The starting design was a 75-residue minibinder that lay with its third and fourth helices against the target, a DUF4265 domain-containing protein from Xanthomonas.

Target sequence: MTVKYAVVKVSFVCENGQIERMSGISLGEMSYKLDNSPFYFYGISFGDTFKVCENGGDLVFDGVIARSGHSTYRVRIPAGKGYDFFLEHWGSLQDLGCTYEGSDVGPQRLYAIDVPPNADIYRVYELLEQGEKSDVWVFEEGHYFSSD

Starting binder sequence: GISMEKVEKILELGRQGKWEEVKEEISKLSDDEAKSMIMILYALVAELEKNESPENEEMAYIAVRIILALRRKLK

Predicted structure:
């Protein structure tokens, strides 16, 4: 159970210089557990533990400390399609244990997909590829967790 | 850096749906050119998404697909 009043916003600086603000659950000593699936930032997944530094009153991501075992993918659906179209194709990923967050705040038609540690991530990747080959979406890997 | 001529050529191939030709042109880019193009395309997508229209949505989707192909090349 997450302690609700310990949740803060942390700035993650993307490659293009833009900032993605995400929720972190305080673990003390400037360390946090990620409470979002990232839409833009690469290299971190839901539940990963990370450290921050302070910059001008903002908390800024400063490196991963520990991995949760989650992985992150994103899909964008084609122009002119909407949420119903995503849902038509989402079920197979949901059956494997994935969850998603919709981008109601950013560009429409972008979905962040969380893959929990016990999911068959090779099958998840195969389904994402099949969707792209069938023009259902384009996809990318935000972060792949490897136990190896 | 990358010349805007190369950027526009690849974007036009994508607009025409010629994705194998897009892949071929991307394969010819240096890593520096690919990185520069990604930054240009991120900026383009951001501008297109500020002014919603069917044409801008289509172009943004095309640009994103090219960004992802460029990133796959760099891996």
């Amino acid at each position: 159970m997450t302690v609700k009043y310990a949740v803060v916003k942390v700035s993650f600086v993307c490659e293009n210089g833009q900032i993605e603000r995400m929720s972190g659950i305080s673990l003390g000593e400037m360390s946090y557990k990620l409470d979002n699936s990232p839409f833009y930032f690469y290299g971190i997944s839901f539940g990963d533990t990370f450290k921050v530094c302070e910059n001008g009153g903002d908390l800024v991501f400063d490196g991963v400390i520990a991995r949760s075992g989650h992985s992150t993918y994103r899909v964008r659906i084609p122009a002119g399609k909407g949420y119903d179209f995503f849902l038509e194709h989402w079920g197979s990923l949901q059956d494997l244990g994935c969850t998603y967050e919709g981008s109601d705040v950013g560009p429409q038609r972008l979905y962040a997909i969380d893959v929990p540690p016990n999911a068959d991530i090779y099958r998840v990747y195969e389904l994402l590829e099949q969707g792209e080959k069938s023009d259902v979406w384009v996809f990318e890997e935000g972060h792949y967790f490897s136990s190896d | 850096g990358i010349s805007m001529e190369k950027v526009e050529k690849i974007l036009e191939l994508g607009r025409q749906g010629k994705w194998e030709e897009v892949k071929e042109e991307i394969s010819k880019l240096s890593d520096d050119e690919a990185k520069s193009m990604i930054m240009i395309l991120y900026a383009l997508v951001a501008e297109l998404e500020k002014n919603e229209s069917p044409e801008n949505e289509e172009m943004a989707y095309i640009a994103v697909r090219i960004i992802l192909a460029l990133r796959r090349k760099l891996k």

No binding was measured, and every structure and outcome here came from computational prediction.

Binder helix 3 ran from the target's Glu15 and Asn16 to its Arg76, which formed a salt bridge with binder Glu49. Helix 4 set Tyr61, Val64 and Leu68 against target residues 76–78, Val138 and Glu140, while its arginines and the final lysine paired with acidic target side chains.

## Step 1: Positions 39 and 58

With Met39→His and Glu58→Phe, the binder was predicted to underperform the starting design. Binder Met39, in helix 3, had rested on target Glu15 and Asn16, while Glu58, in helix 4, only grazed target Ala79. The variant could not be placed reliably, so its contacts offered no explanation.

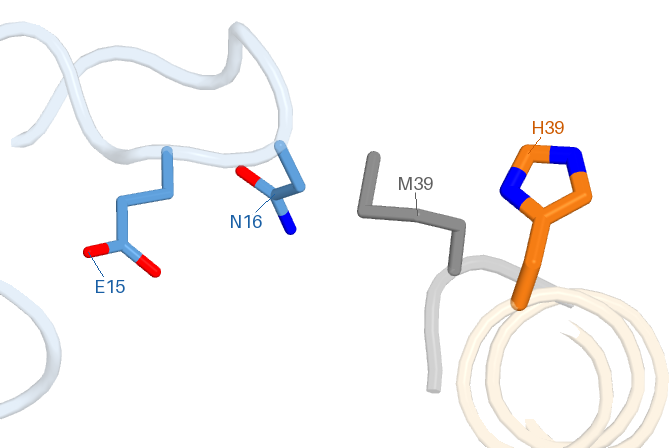
Met39→His near target Glu15 and Asn16, with the old side chain in gray, the new one in orange and target residues in blue. Each close-up shows one of several predicted models, with close polar atoms joined by dashes; the text goes by what most predictions agree on, which may be fewer bonds.

## Step 2: Positions 68 and 75

Calculations indicated that Leu68→Val with Lys75→Ser was roughly neutral toward complex formation. The smaller valine still reached target Val138 and Glu140, while serine gave up the binder's terminal salt bridge to target Glu141. That bridge may have been worth little, as is common at a mobile chain end. Neither edit was kept.

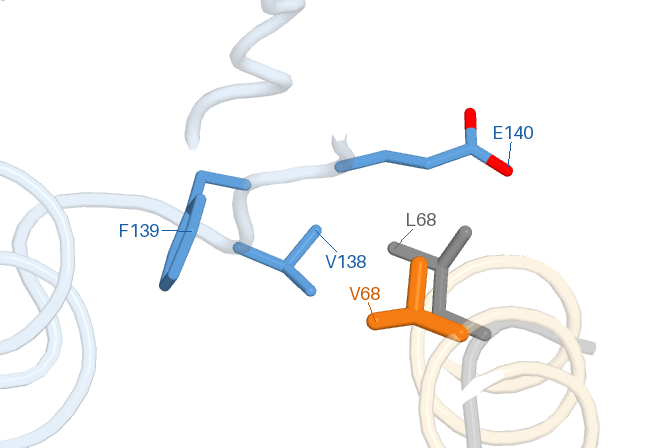
Leu68→Val beside target Val138, Phe139 and Glu140.

## Step 3: Positions 57 and 64

After Glu57→Met and Val64→Gln, affinity was expected to decrease. In helix 4, binder Glu57 had paired with target Arg109, and Val64 had leaned on target Arg76. Methionine cannot form that salt bridge, and glutamine is longer and more polar than valine, but without a dependable pose the cause stayed open. The starting design remained in place.

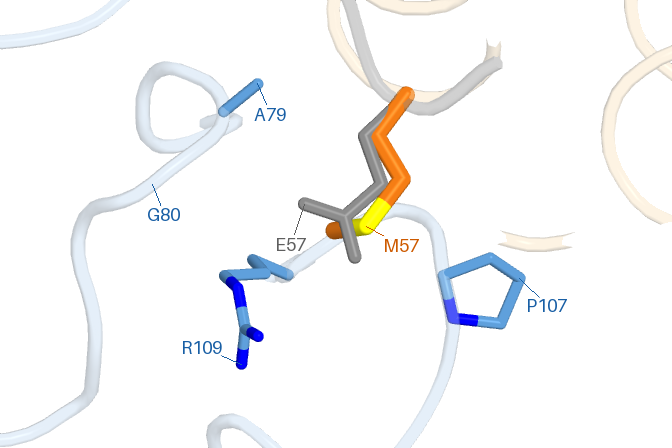
Glu57→Met with target Ala79, Gly80, Pro107 and Arg109.

## Step 4: Positions 46 and 49

For Ala46→Met and Glu49→Asp, both in helix 3, the prediction was greatly enhanced binding. Alanine had scarcely reached target Gln18, whereas methionine lay against target Cys14, Gln18 and Tyr40. The shorter aspartate kept the salt bridge to target Arg76 and added a hydrogen bond to target Tyr40.

The binder shifted, bringing its own Tyr42 against target Tyr40 and Tyr42, while binder Tyr61 lost a hydrogen bond and binder Leu68 left target Val138 and Glu140. Closer engagement around target Tyr40 probably outweighed those losses, though neither edit could be credited alone. Both were carried forward.

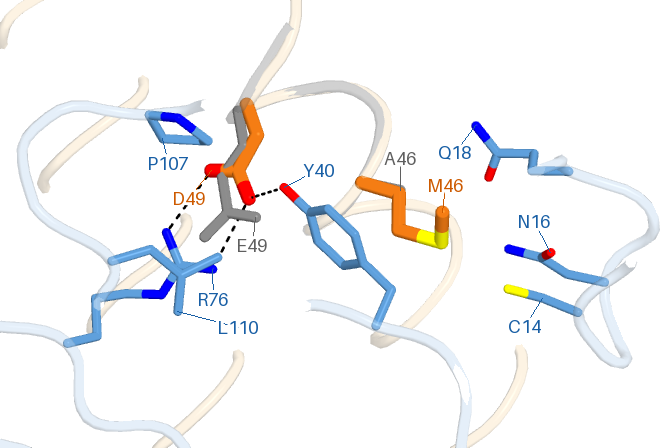
Ala46→Met and Glu49→Asp with target Cys14, Gln18, Tyr40 and Arg76, the old binder laid onto the new pose.

## Step 5: Positions 42 and 65

The pair Tyr42→Phe and Arg65→Glu was predicted to fall far short of the best design so far. Binder Tyr42 had hydrogen-bonded to the backbone of target Tyr40, and binder Arg65 had touched target Val138. No trustworthy pose emerged. Losing the hydroxyl and adding negative charge near an acidic surface were both plausible costs.

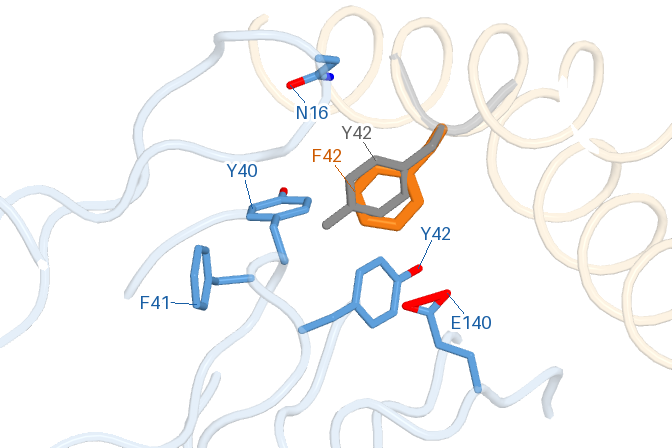
Tyr42→Phe near target Asn16, Tyr40 and Tyr42, the variant laid onto the earlier pose.

## Step 6: Positions 42 and 61

Calculations indicated that Tyr42→Pro with Tyr61→His strongly disfavored complex formation. Binder Tyr61 had spread across target Arg76, Ile77, Pro78, Trp137 and Val138, a patch that the smaller histidine might cover poorly. Proline removed the ring facing target Tyr40 and may have distorted helix 3. The variant's placement was too uncertain to check either idea.

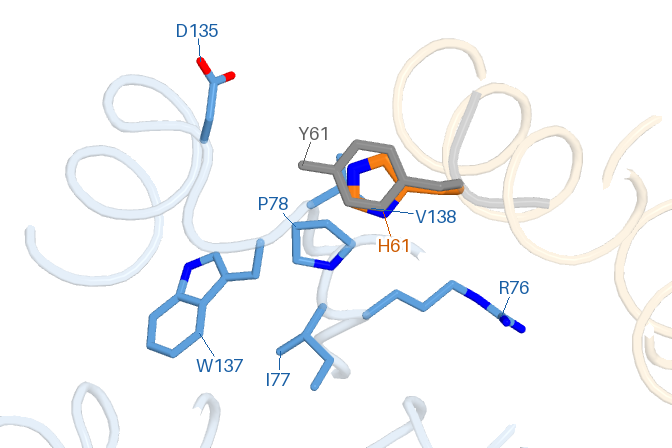
Tyr61→His with target Arg76, Ile77, Pro78, Trp137 and Val138.

## Step 7: Positions 42 and 57

With Tyr42→His and Glu57→Ile, affinity was expected to increase. Histidine preserved contact with both target tyrosines and the bond to the backbone of target Tyr40, and it added a hydrogen bond to target Asn16. Its two ring nitrogens may suit this partly polar site. Isoleucine stayed against target Ala79 and Arg109 without the salt bridge, which evidently was dispensable here. Both edits were kept.

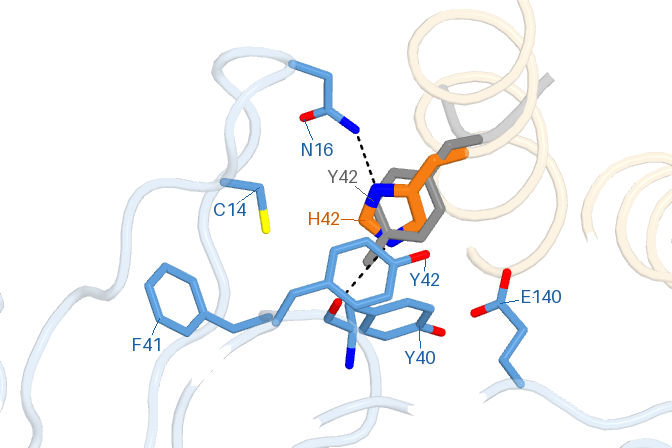
Tyr42→His among target Cys14, Asn16, Tyr40 and Tyr42.

## Step 8: Positions 64 and 71

For Val64→Leu and Arg71→Glu in helix 4, the prediction was sharply reduced binding. Leucine still met target Arg76 but traded target Val138 for Glu140. Binder Arg71 had hydrogen-bonded to target Tyr42, whereas glutamate sat close to the like charge of target Glu140, making repulsion a likely contributor. Binder His42 also lost its hold on target Tyr40.

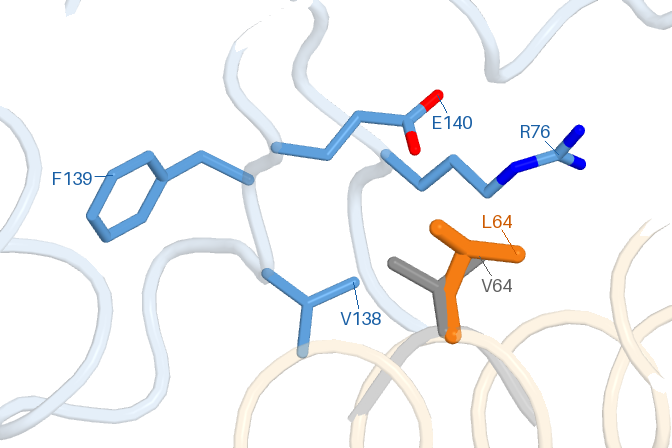
Val64→Leu beside target Arg76, Val138, Phe139 and Glu140.

## Step 9: Positions 52 and 67

Together, Glu52→Phe and Ile67→Trp were predicted to underperform the best design so far by a wide margin. In the binder's loop, phenylalanine exchanged a salt bridge with target Arg109 for contact with target Pro107. Tryptophan, like the isoleucine before it, hardly met the target. The binder shifted and lost contacts made by its Tyr61, Leu68 and Arg71, suggesting that the added bulk unsettled helix 4 for little return.

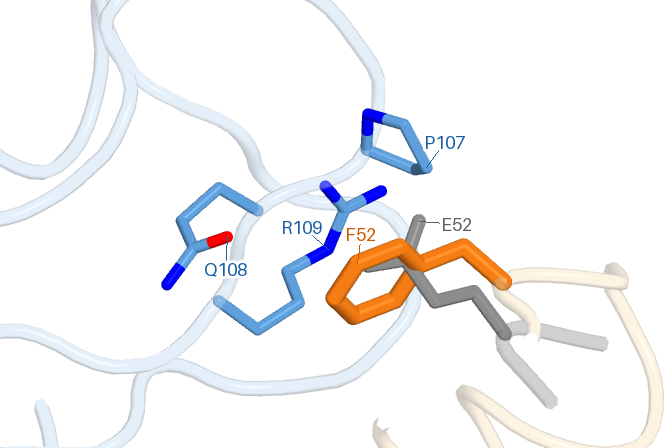
Glu52→Phe near target Pro107, Gln108 and Arg109.

## Step 10: Positions 47 and 68

Calculations indicated that Glu47→Asp with Leu68→Phe favored complex formation. Aspartate retained the hydrogen bond from helix 3 to target Gln18, which also gained bonds from binder Lys50 and the backbone of binder Ala43. Leucine had by then been touching target Glu132 and Phe139, while the broader phenylalanine covered target Tyr125, Phe139, Glu140 and Glu141. These gains apparently outweighed losses that included two salt bridges from binder Arg72. Both edits were carried forward.

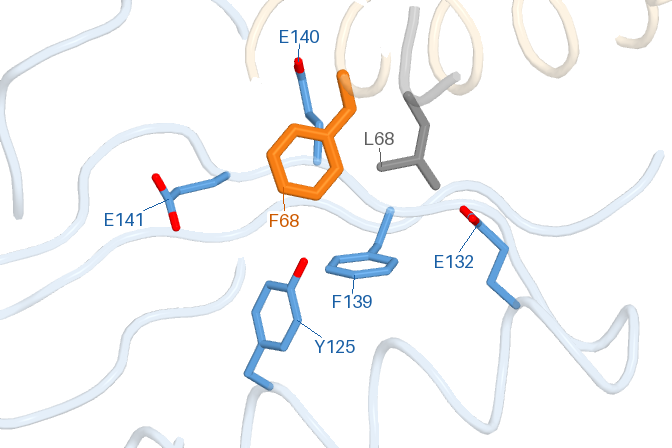
Leu68→Phe with target Tyr125, Glu132, Phe139, Glu140 and Glu141.

## Step 11: Positions 45 and 71

After Val45→Ile and Arg71→Ile, affinity was expected to drop steeply. Either residue at binder position 45 merely brushed target Tyr40 and Arg76. Binder Arg71 had lain against target Tyr42 and bonded to the backbone of target Glu141, but isoleucine, shorter and nonpolar, found no lasting partner. Binder His42 also lost its bonds to target Asn16 and Tyr40 while gaining one to target Tyr42, so the cost may have involved both helices.

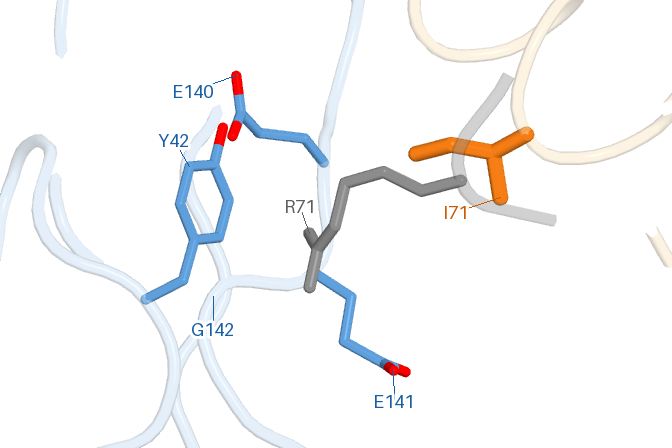
Arg71→Ile near target Tyr42, Glu140, Glu141 and Gly142.

## Step 12: Positions 42 and 57

For His42→Phe and Ile57→Glu, the prediction was much weaker binding. Glutamate restored the salt bridge to target Arg109. Phenylalanine still touched target Asn16 and Tyr40 but could make neither of histidine's hydrogen bonds. The binder shifted, and its Ala43 came away from target Asn16 and Gln18. As in step 5, the result suggested a need for a polar group on this ring, although phenylalanine was never tried alone.

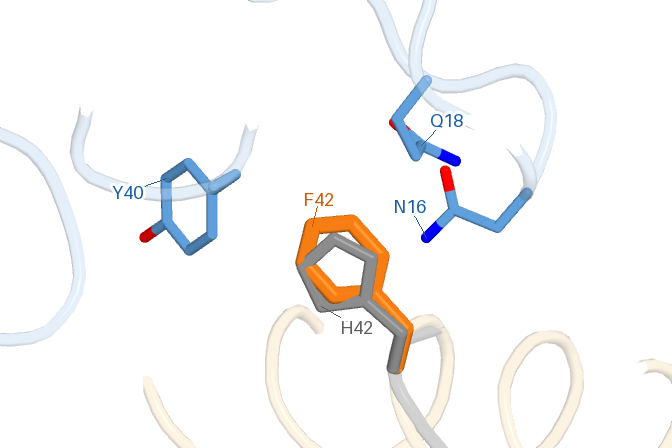
His42→Phe with target Asn16, Gln18 and Tyr40, the old binder laid onto the new pose.

## Step 13: Positions 43 and 45

The combination of Ala43→Leu and Val45→Met was predicted to trail far behind the best design so far. Binder Ala43 had sat against target Asn16 with its backbone bonded to target Gln18, while binder Val45 lay at the fringe of the interface. Larger side chains may have prevented this close approach of helix 3, but no reliable pose was available to show it.

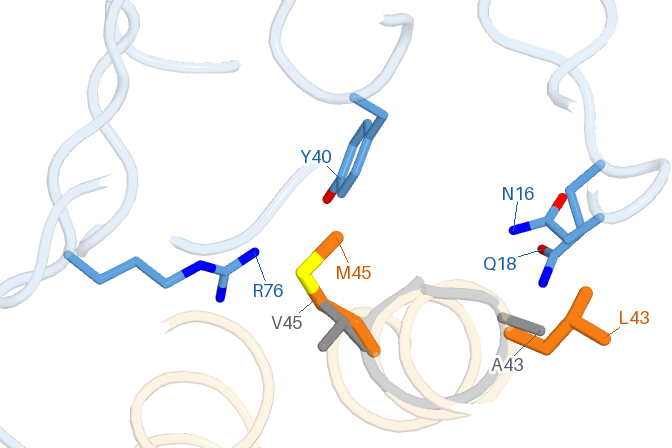
Ala43→Leu and Val45→Met near target Asn16, Gln18, Tyr40 and Arg76, the variant laid onto the earlier pose.

## Step 14: Positions 50 and 64

Calculations indicated that Lys50→His with Val64→Tyr disfavored complex formation. Tyrosine kept valine's partners, reached target Arg74 and Phe139, and hydrogen-bonded to target Glu140. Histidine, however, made no stable contact, and target Gln18 lost its bonds to binder positions 50 and 43. Either that loss or the strain of fitting a large ring could have outweighed the added contacts.

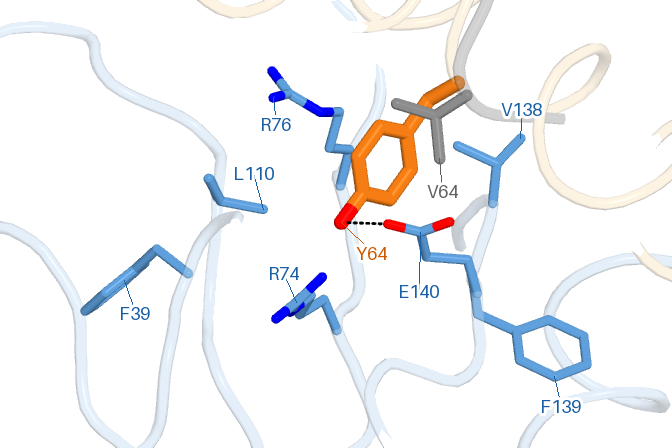
Val64→Tyr with target Arg74, Arg76, Val138, Phe139 and Glu140.

## Step 15: Positions 61 and 71

With Tyr61→Thr and Arg71→Phe, affinity was expected to decrease greatly. Threonine was probably too small to span the target patch from Pro78 to Trp137, and phenylalanine could not supply arginine's hydrogen bond to target Glu141. Both readings rested on the old contacts, since the variant had no well-defined position.

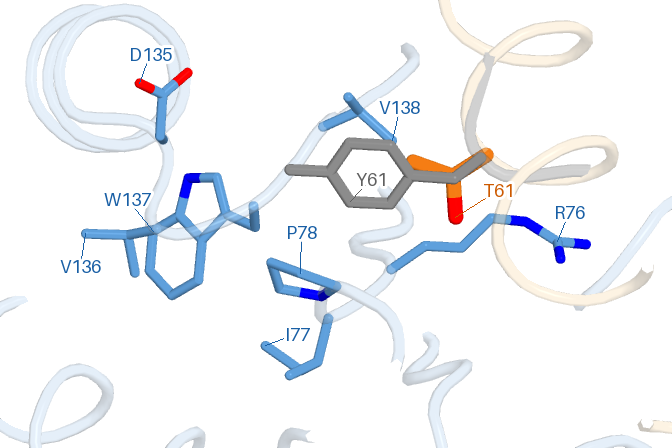
Tyr61→Thr near target Arg76, Pro78, Trp137 and Val138, the variant laid onto the earlier pose.

## Step 16: Positions 46 and 71

For Met46→Tyr and Arg71→Ser, the prediction was greatly reduced binding. Tyrosine stayed on target Gln18 and Tyr40 and bonded to the backbone of target Ile19, but lost methionine's contact with target Cys14. Serine kept none of arginine's contacts, and binder His42 parted from target Cys14 and Asn16. The new bond apparently could not offset these losses.

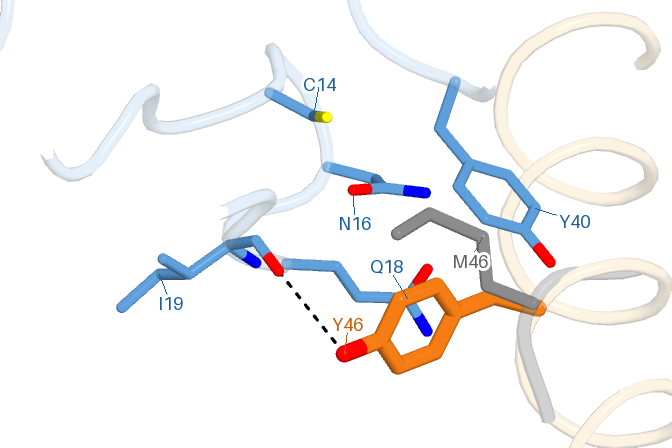
Met46→Tyr among target Cys14, Asn16, Gln18, Ile19 and Tyr40.

## The resulting design and the target's preferences

The best design overall came from step 10 and was predicted to bind far better than the start. It carried Tyr42→His, Ala46→Met, Glu47→Asp, Glu49→Asp, Glu57→Ile and Leu68→Phe.

Final binder sequence: GISMEKVEKILELGRQGKWEEVKEEISKLSDDEAKSMIMILHALVMDLDKNESPENIEMAYIAVRIIFALRRKLK

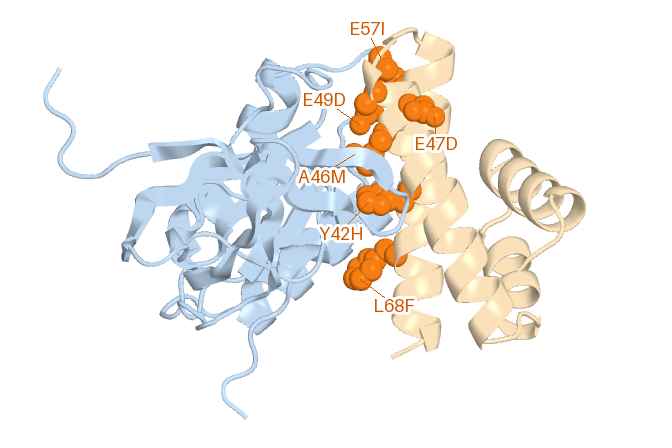
The whole final complex, with the target in pale blue, the binder in pale orange and side chains that differ from the start as orange spheres.

Because edits always came in pairs, preferences at single positions remained inferences. On binder helix 3, the predictions favored a close fit around target Cys14, Asn16, Gln18 and Tyr40. That meant a hydrogen-bonding ring at 42, a small residue at 43, a flexible hydrophobic chain at 46, polar partners for target Gln18 at 47 and 50, and a short acid at 49 to engage target Tyr40 and Arg76.

On helix 4, they favored isoleucine at 57, a compact valine at 64, and aromatic rings at 61 and 68 to cover the target patches around Pro78 and Phe139. Arginines at 65 and 71 suited the target's acidic surface, and every variant lacking binder Arg71 fared far worse. The predictions argued against acids at those two positions, proline or phenylalanine at 42, a smaller residue at 61, and added bulk at 43, 45, 64 or 67.